# Side-chain replacements in a minibinder against a PqqA binding protein

The surface this binder covers, on a PqqA binding protein from Pseudomonadota, consists of strands flanked by loops and a short helix. The binder is a helical protein of 93 residues. No affinity measurements support the outcomes below; they and the structures are computed predictions.

Target: MGPDVIPTFASTHRLQWEEAQDCHVILYPEGMVKLNPTSAEILQQCDGEKDVKTIIEDLQKKYSGADLEEDILKFLEVAHGNGWIRTK

Starting binder: SNEAEEKFENKVDARVGKILSFADWLIEVYKERLEEGEYSEERFENSKEFHYKVYKEQYPNSEKLQKAIEKFYEKMEKASEELEKKKEELEAQ

Here is the predicted structure of the unmutated complex.
């Protein structure tokens, strides 16, 4: 996924915190996906305004410069393939 | 932001609202699918039963949340009748 791509969380899915699961989940008509904290944070950045480069920079800054680029890119490809996000 | 964090705070009243708004959201998704020719009663029923079962498992001990889950189910049942009626109307056109 290119650095200038702008991901948006898909309107066909809902991202929300589930107290009973102690995690964020993706809800959609056919099911539910439990998310680890990192996956949830990446999806929360997918607002239709930030490009992939900015998302990586913001998360790396938040986590003291940890090298997250490969993990973020891999997750965004999975999320796109699953239809959780759309791109422009 | 602190506002985003407050939205994820787990209050019983906020959870009730999320359960009921999710029913409304599902119904709108299925209305849209109906207009696109992608609706079936079986798929709607499976969605209803799946999410109902998940909710019942998540909140076994809260009377307030149990009531919300039953309202979710009632909303979905009423919507099923409306969707089937609308499907018949569209097929008659």
């Amino acid at each position: 996924m290119g650095p200038d791509v702008i991901p948006t969380f898909a309107s066909t899915h809902r991202l929300q915190w589930e107290e009973a699961q102690d995690c964020h989940v993706i809800l959609y008509p056919e099911g539910m996906v439990k998310l680890n904290p990192t996956s949830a944070e990446i999806l929360q950045q997918c607002d239709g305004e930030k490009d992939v480069k900015t998302i990586i920079e913001d998360l790396q800054k938040k986590y003291s410069g940890a090298d997250l680029e490969e993990d973020i890119l891999k997750f965004l490809e999975v999320a796109h393939g699953n239809g959780w996000i759309r791109t422009k | 932001s602190n506002e985003a964090e407050e939205k994820f705070e787990n209050k019983v009243d906020a959870r009730v609202g999320k359960i009921l708004s999710f029913a409304d959201w599902l119904i709108e998704v299925y209305k849209e699918r109906l207009e696109e020719g992608e609706y079936s009663e079986e798929r709607f029923e499976n969605s209803k039963e799946f999410h109902y079962k998940v909710y019942k498992e998540q909140y076994p001990n809260s009377e307030k949340l149990q009531k919300a889950i039953e309202k979710f189910y009632e909303k979905m049942e009423k919507a099923s009748e409306e969707l089937e009626k609308k499907k018949e109307e569209l097929e008659a056109q």

Binder helix 1 runs across target R14 and L27 to the loop containing P29 and E30. Helix 2 meets the same loop and continues over target G31, M32, E18 and A20. Each round alters the incumbent, the best design so far, and is judged against it.

## Round 1: H51Y

With H51Y, the binder's predicted hold on the target is tighter. In helix 2, histidine hydrogen-bonds to the backbone of target Y28 and P29 and rests on G31. Tyrosine bonds to the backbone of Y28 and G31 and reaches L27, although binder W25 loses touch with target P29. The longer ring plausibly adds nonpolar burial while preserving backbone recognition. Y51 is carried forward.

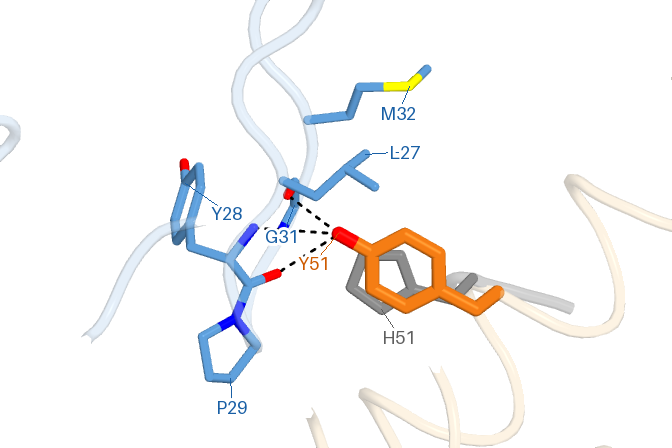
H51Y, with the old side chain gray, the new one orange, and target L27, Y28, P29, G31 and M32 blue. These views use one predicted model apiece and draw its polar contacts as dashes; the description keeps to bonds found in a majority of the models.

## Round 2: Q58W

If Q58W goes ahead, the incumbent is expected to be outperformed. Glutamine in helix 2 touches only target A20, whereas tryptophan spreads over E18, A20, Q21 and M32. That coverage seems to outweigh the contacts that binder S21 and F22 lose with target R14. W58 is kept.

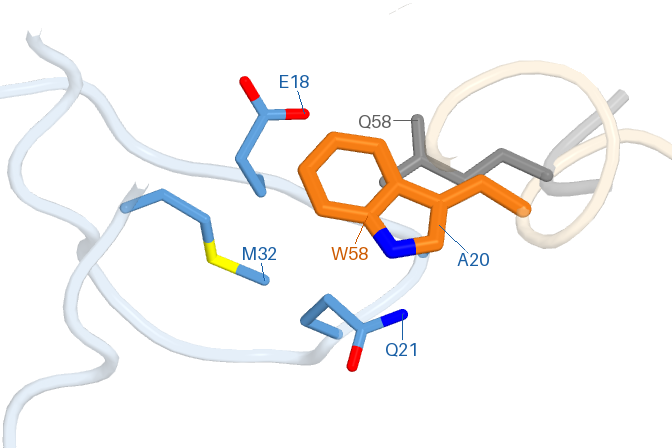
Q58W beside target E18, A20, Q21 and M32.

## Round 3: Y30R

For the Y30R variant, binding probably deteriorates sharply. The helix 1 tyrosine lies against target P29; with arginine, no reliable complex is predicted. Aromatic faces suit proline rings, and a flexible, charged chain is presumably a poor substitute. Y30 stays.

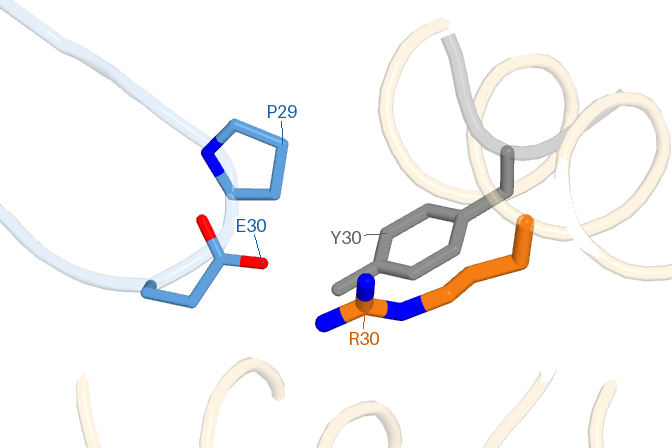
Y30R beside target P29 and E30.

## Round 4: R33F

The R33F replacement is predicted to hurt binding badly. This helix 1 arginine leans on target P29 and forms a salt bridge with E30. Phenylalanine cannot pair with a carboxylate, a likely cause, although the variant's placement is uncertain. R33 stays.

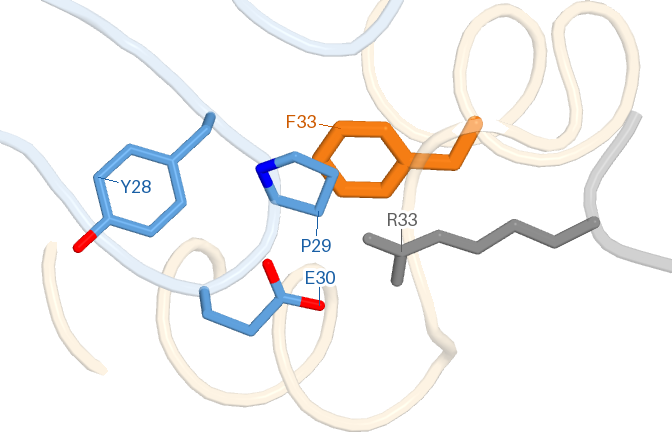
R33F laid onto the earlier design's pose, with target Y28, P29 and E30.

## Round 5: F22A/L26N

F22A/L26N registers as probably far looser than the incumbent. In helix 1, F22 covers target L27 and L26 covers target P29. Shrinking one and making the other polar presumably strips away nonpolar contact, but the modelled arrangement is unreliable and neither replacement can be blamed alone. Both are dropped.

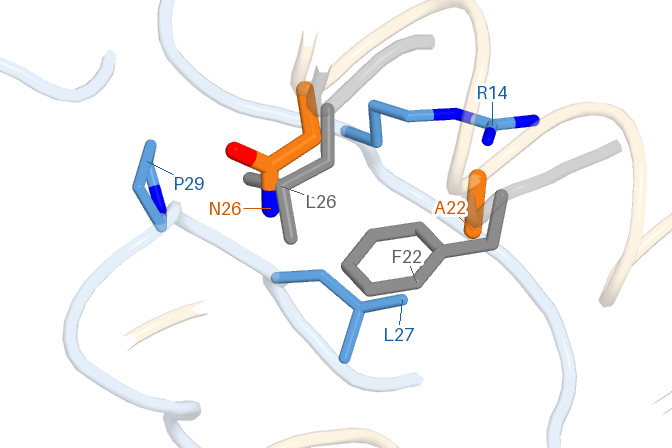
F22A/L26N beside target R14, L27 and P29.

## Round 6: S47V

With S47V, the predicted hold is much looser. Serine in helix 2 hydrogen-bonds to the backbone of target P29. Valine lacks the hydroxyl and its branched chain may crowd the loop, though there is no trustworthy structure to check. S47 stays.

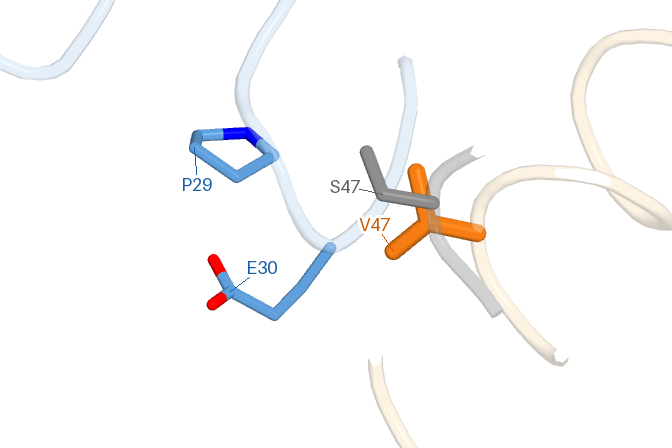
S47V beside target P29 and E30.

## Round 7: L26R

If L26R goes ahead, the incumbent is expected to remain by far the better binder. Leucine offers target P29 a nonpolar partner, while the arginine variant cannot be placed with confidence. Burying a charge against proline is probably costly. L26 stays.

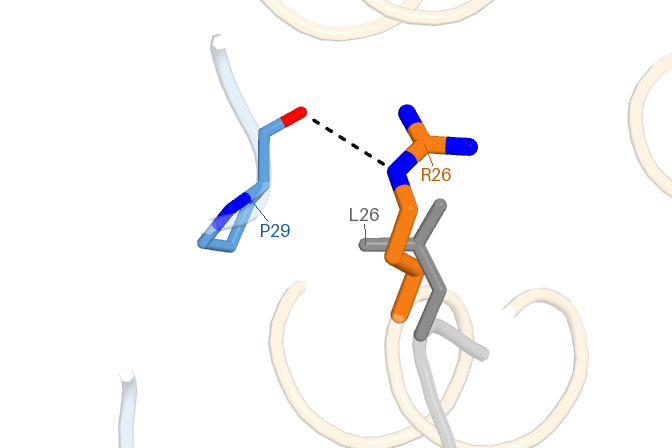
L26R beside target P29.

## Round 8: R15H/K71E

For the R15H/K71E variant, binding probably persists about unchanged. Binder position 15, in helix 1, trades a salt bridge with target E18 for a glancing contact with E19. Binder position 71, in helix 3, has no lasting target contact in either form. The bridge appears dispensable, but neither replacement is adopted.

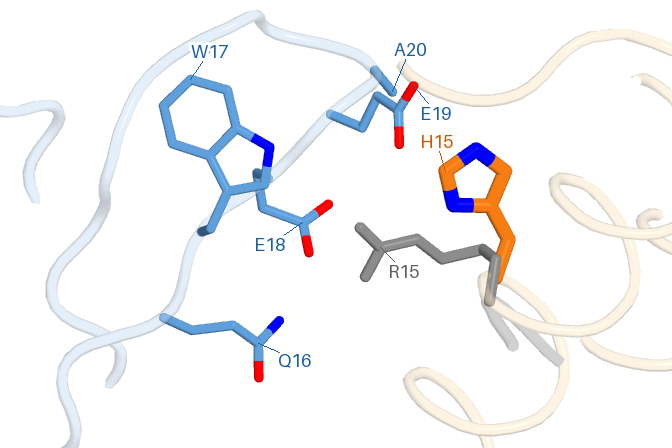
R15H beside target Q16, W17, E18, E19 and A20.

## Round 9: K18S/Y51N

The K18S/Y51N pair is predicted to hurt binding severely, leaving no dependable complex. K18 in helix 1 only grazes target Q16 and W17, whereas Y51 contacts target L27 and bonds to the backbone of Y28 and G31. Losing tyrosine's reach is the likelier cause, but the pair does not isolate it. Both are dropped.

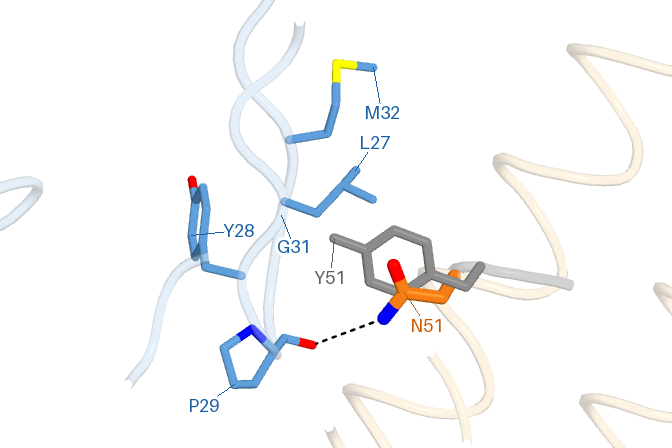
Y51N beside target L27, Y28, P29, G31 and M32.

## Round 10: W25Q

W25Q comes out as probably looser than the incumbent. Tryptophan in helix 1 lies on target T12 and R14, and glutamine retains only R14. Binder S21 and F22 regain target R14 and binder V29 meets target P29, apparently too little to make up for the large ring. W25 stays.

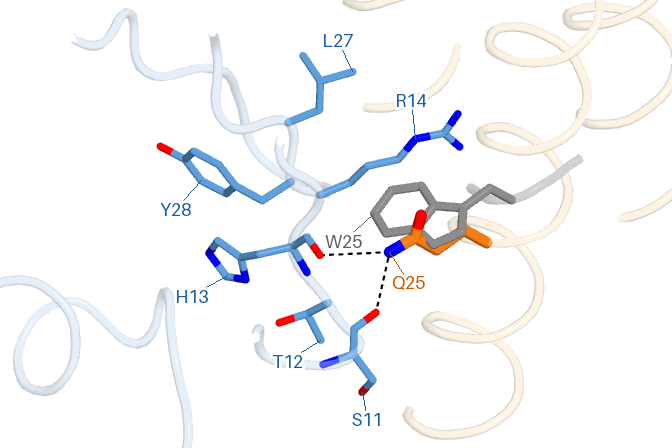
W25Q beside target S11, T12, H13, R14, L27 and Y28.

## Round 11: R15N

With R15N, the predicted hold is neither tighter nor looser. Asparagine gives up the salt bridge to target E18 and merely brushes E19. This single replacement supports the inference that the bridge contributes little, perhaps because water competes for both charges. The incumbent stands.

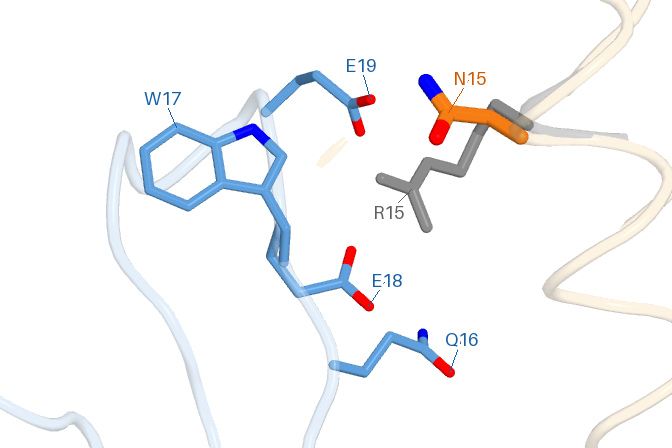
R15N beside target Q16, W17, E18 and E19.

## Round 12: F22L

If F22L goes ahead, the incumbent is expected to be outperformed by a wide margin. Phenylalanine rests on target L27, while leucine hardly reaches R14 or L27, so its own contacts do not explain the gain. Elsewhere, binder R15 and W25 gain hydrogen bonds to the backbone of target W17 and S11 respectively, and binder K18 settles on target Q16. The smaller side chain may let helix 1 seat better. L22 is carried forward.

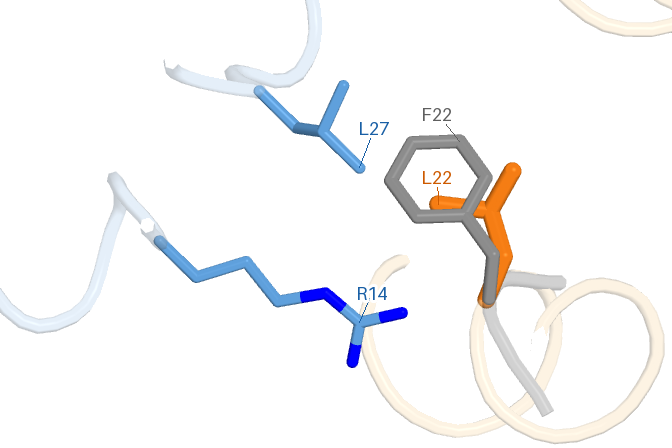
F22L beside target R14 and L27.

## Round 13: W25Q

For W25Q on the new incumbent, binding probably deteriorates greatly. Tryptophan now bonds to the backbone of target S11 and contacts T12, H13, R14, L27 and Y28; glutamine yields no convincing complex. The penalty exceeds that of round 10, plausibly because the ring now does more. W25 stays.

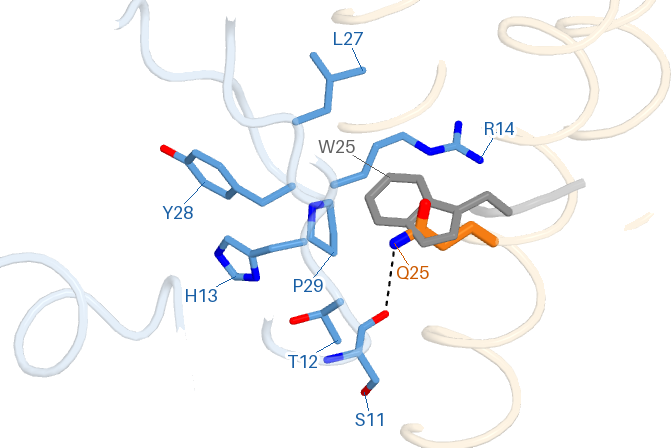
W25Q beside target S11 to R14 and L27 to P29.

## Round 14: Y55H

The Y55H replacement is predicted to hurt binding. This helix 2 tyrosine both lies against target E18 and hydrogen-bonds to it. Histidine, probably too short, keeps no stable contact with the target. Y55 stays.

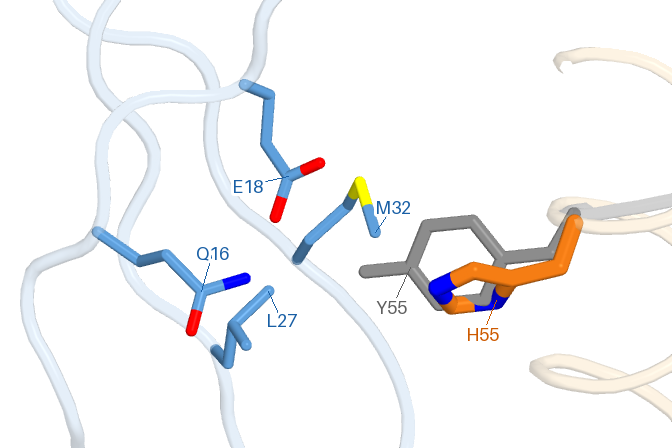
Y55H beside target Q16, E18, L27 and M32.

## Round 15: Y55N

Y55N registers as probably much looser than the incumbent. Asparagine also loses target E18, although binder Y30 gains a hydrogen bond to target E30. The contacts do not show why it fares worse than histidine; a ring may help fill the space. The incumbent stands.

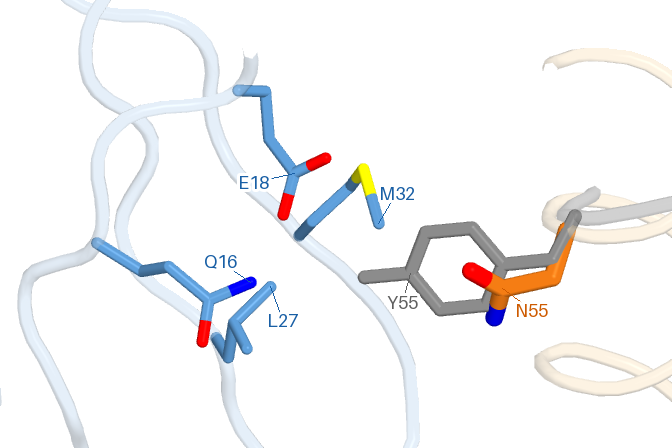
Y55N beside target Q16, E18, L27 and M32.

## Round 16: R15Q/V29I

With R15Q/V29I, the predicted hold is tighter. Arginine's salt bridges to target E18 and E19 and its bond to the W17 backbone give way to a glutamine hydrogen bond with E18. Further along helix 1, isoleucine keeps valine's contact with target T12 and adds P29. Binder K11 and Y51 pick up target E19 and L27 respectively, and binder K18 gains a backbone hydrogen bond with target R14. Fuller packing may explain the gain, but neither replacement earns the credit alone. Both are kept.

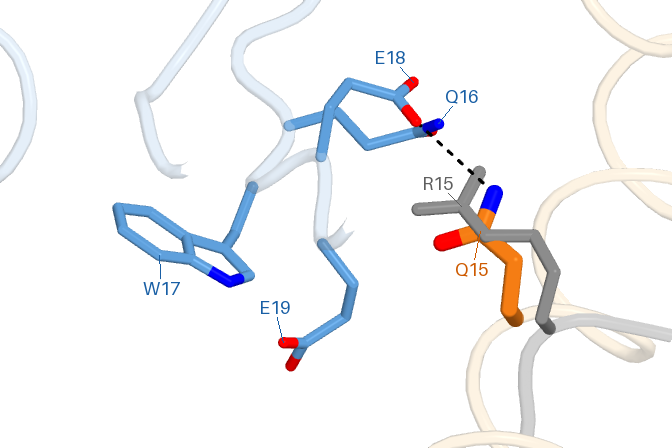
R15Q beside target Q16, W17, E18 and E19.

## Round 17: W25L

If W25L goes ahead, the incumbent is expected to remain the better binder. Leucine retains only target R14 from tryptophan's broad footprint and loses the bond to S11, though binder L22 now rests on target L27. Nonpolar character alone seems insufficient here. W25 stays.

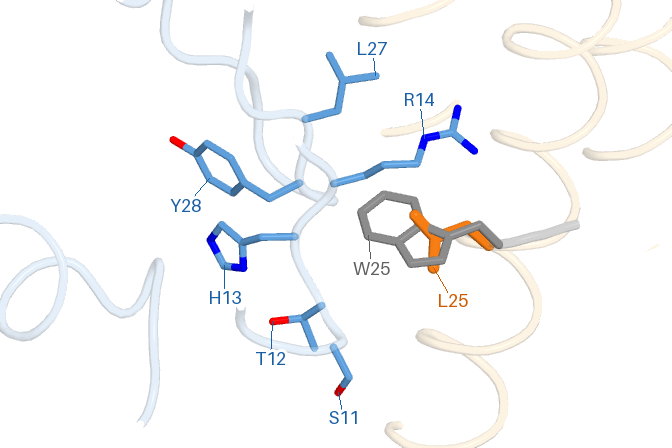
W25L beside target S11, T12, H13, R14, L27 and Y28.

## What this target wants from a binder

The best design of the series carries R15Q/F22L/V29I/H51Y/Q58W and is predicted to bind far better than the start, with a confidently modelled interface.

Final binder: SNEAEEKFENKVDAQVGKILSLADWLIEIYKERLEEGEYSEERFENSKEFYYKVYKEWYPNSEKLQKAIEKFYEKMEKASEELEKKKEELEAQ

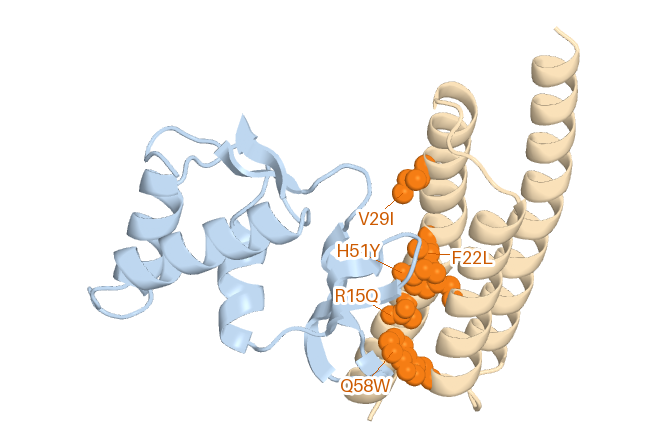
The final complex, with the target pale blue, the binder pale orange and side chains that differ from the start as orange spheres.

The predictions favor enclosing target P29 with nonpolar and aromatic side chains, binder L26, I29 and Y30, while a small hydroxyl at binder 47 bonds to its backbone and binder R33 pairs with target E30. They disfavor arginine at binder 26 or 30, phenylalanine at 33 and valine at 47.

Large rings carry much of the remaining modelled interface: binder W25 over target S11 to R14, binder Y51 at target L27 and the nearby backbone, binder Y55 at target E18, and binder W58 across target A20, Q21 and M32. Every variant with a smaller side chain at these positions ranks lower. Bulk is not favored everywhere, however, since leucine far outranks phenylalanine at binder 22. Binder position 15 accepts several polar side chains, and the predictions show no need for its salt bridge.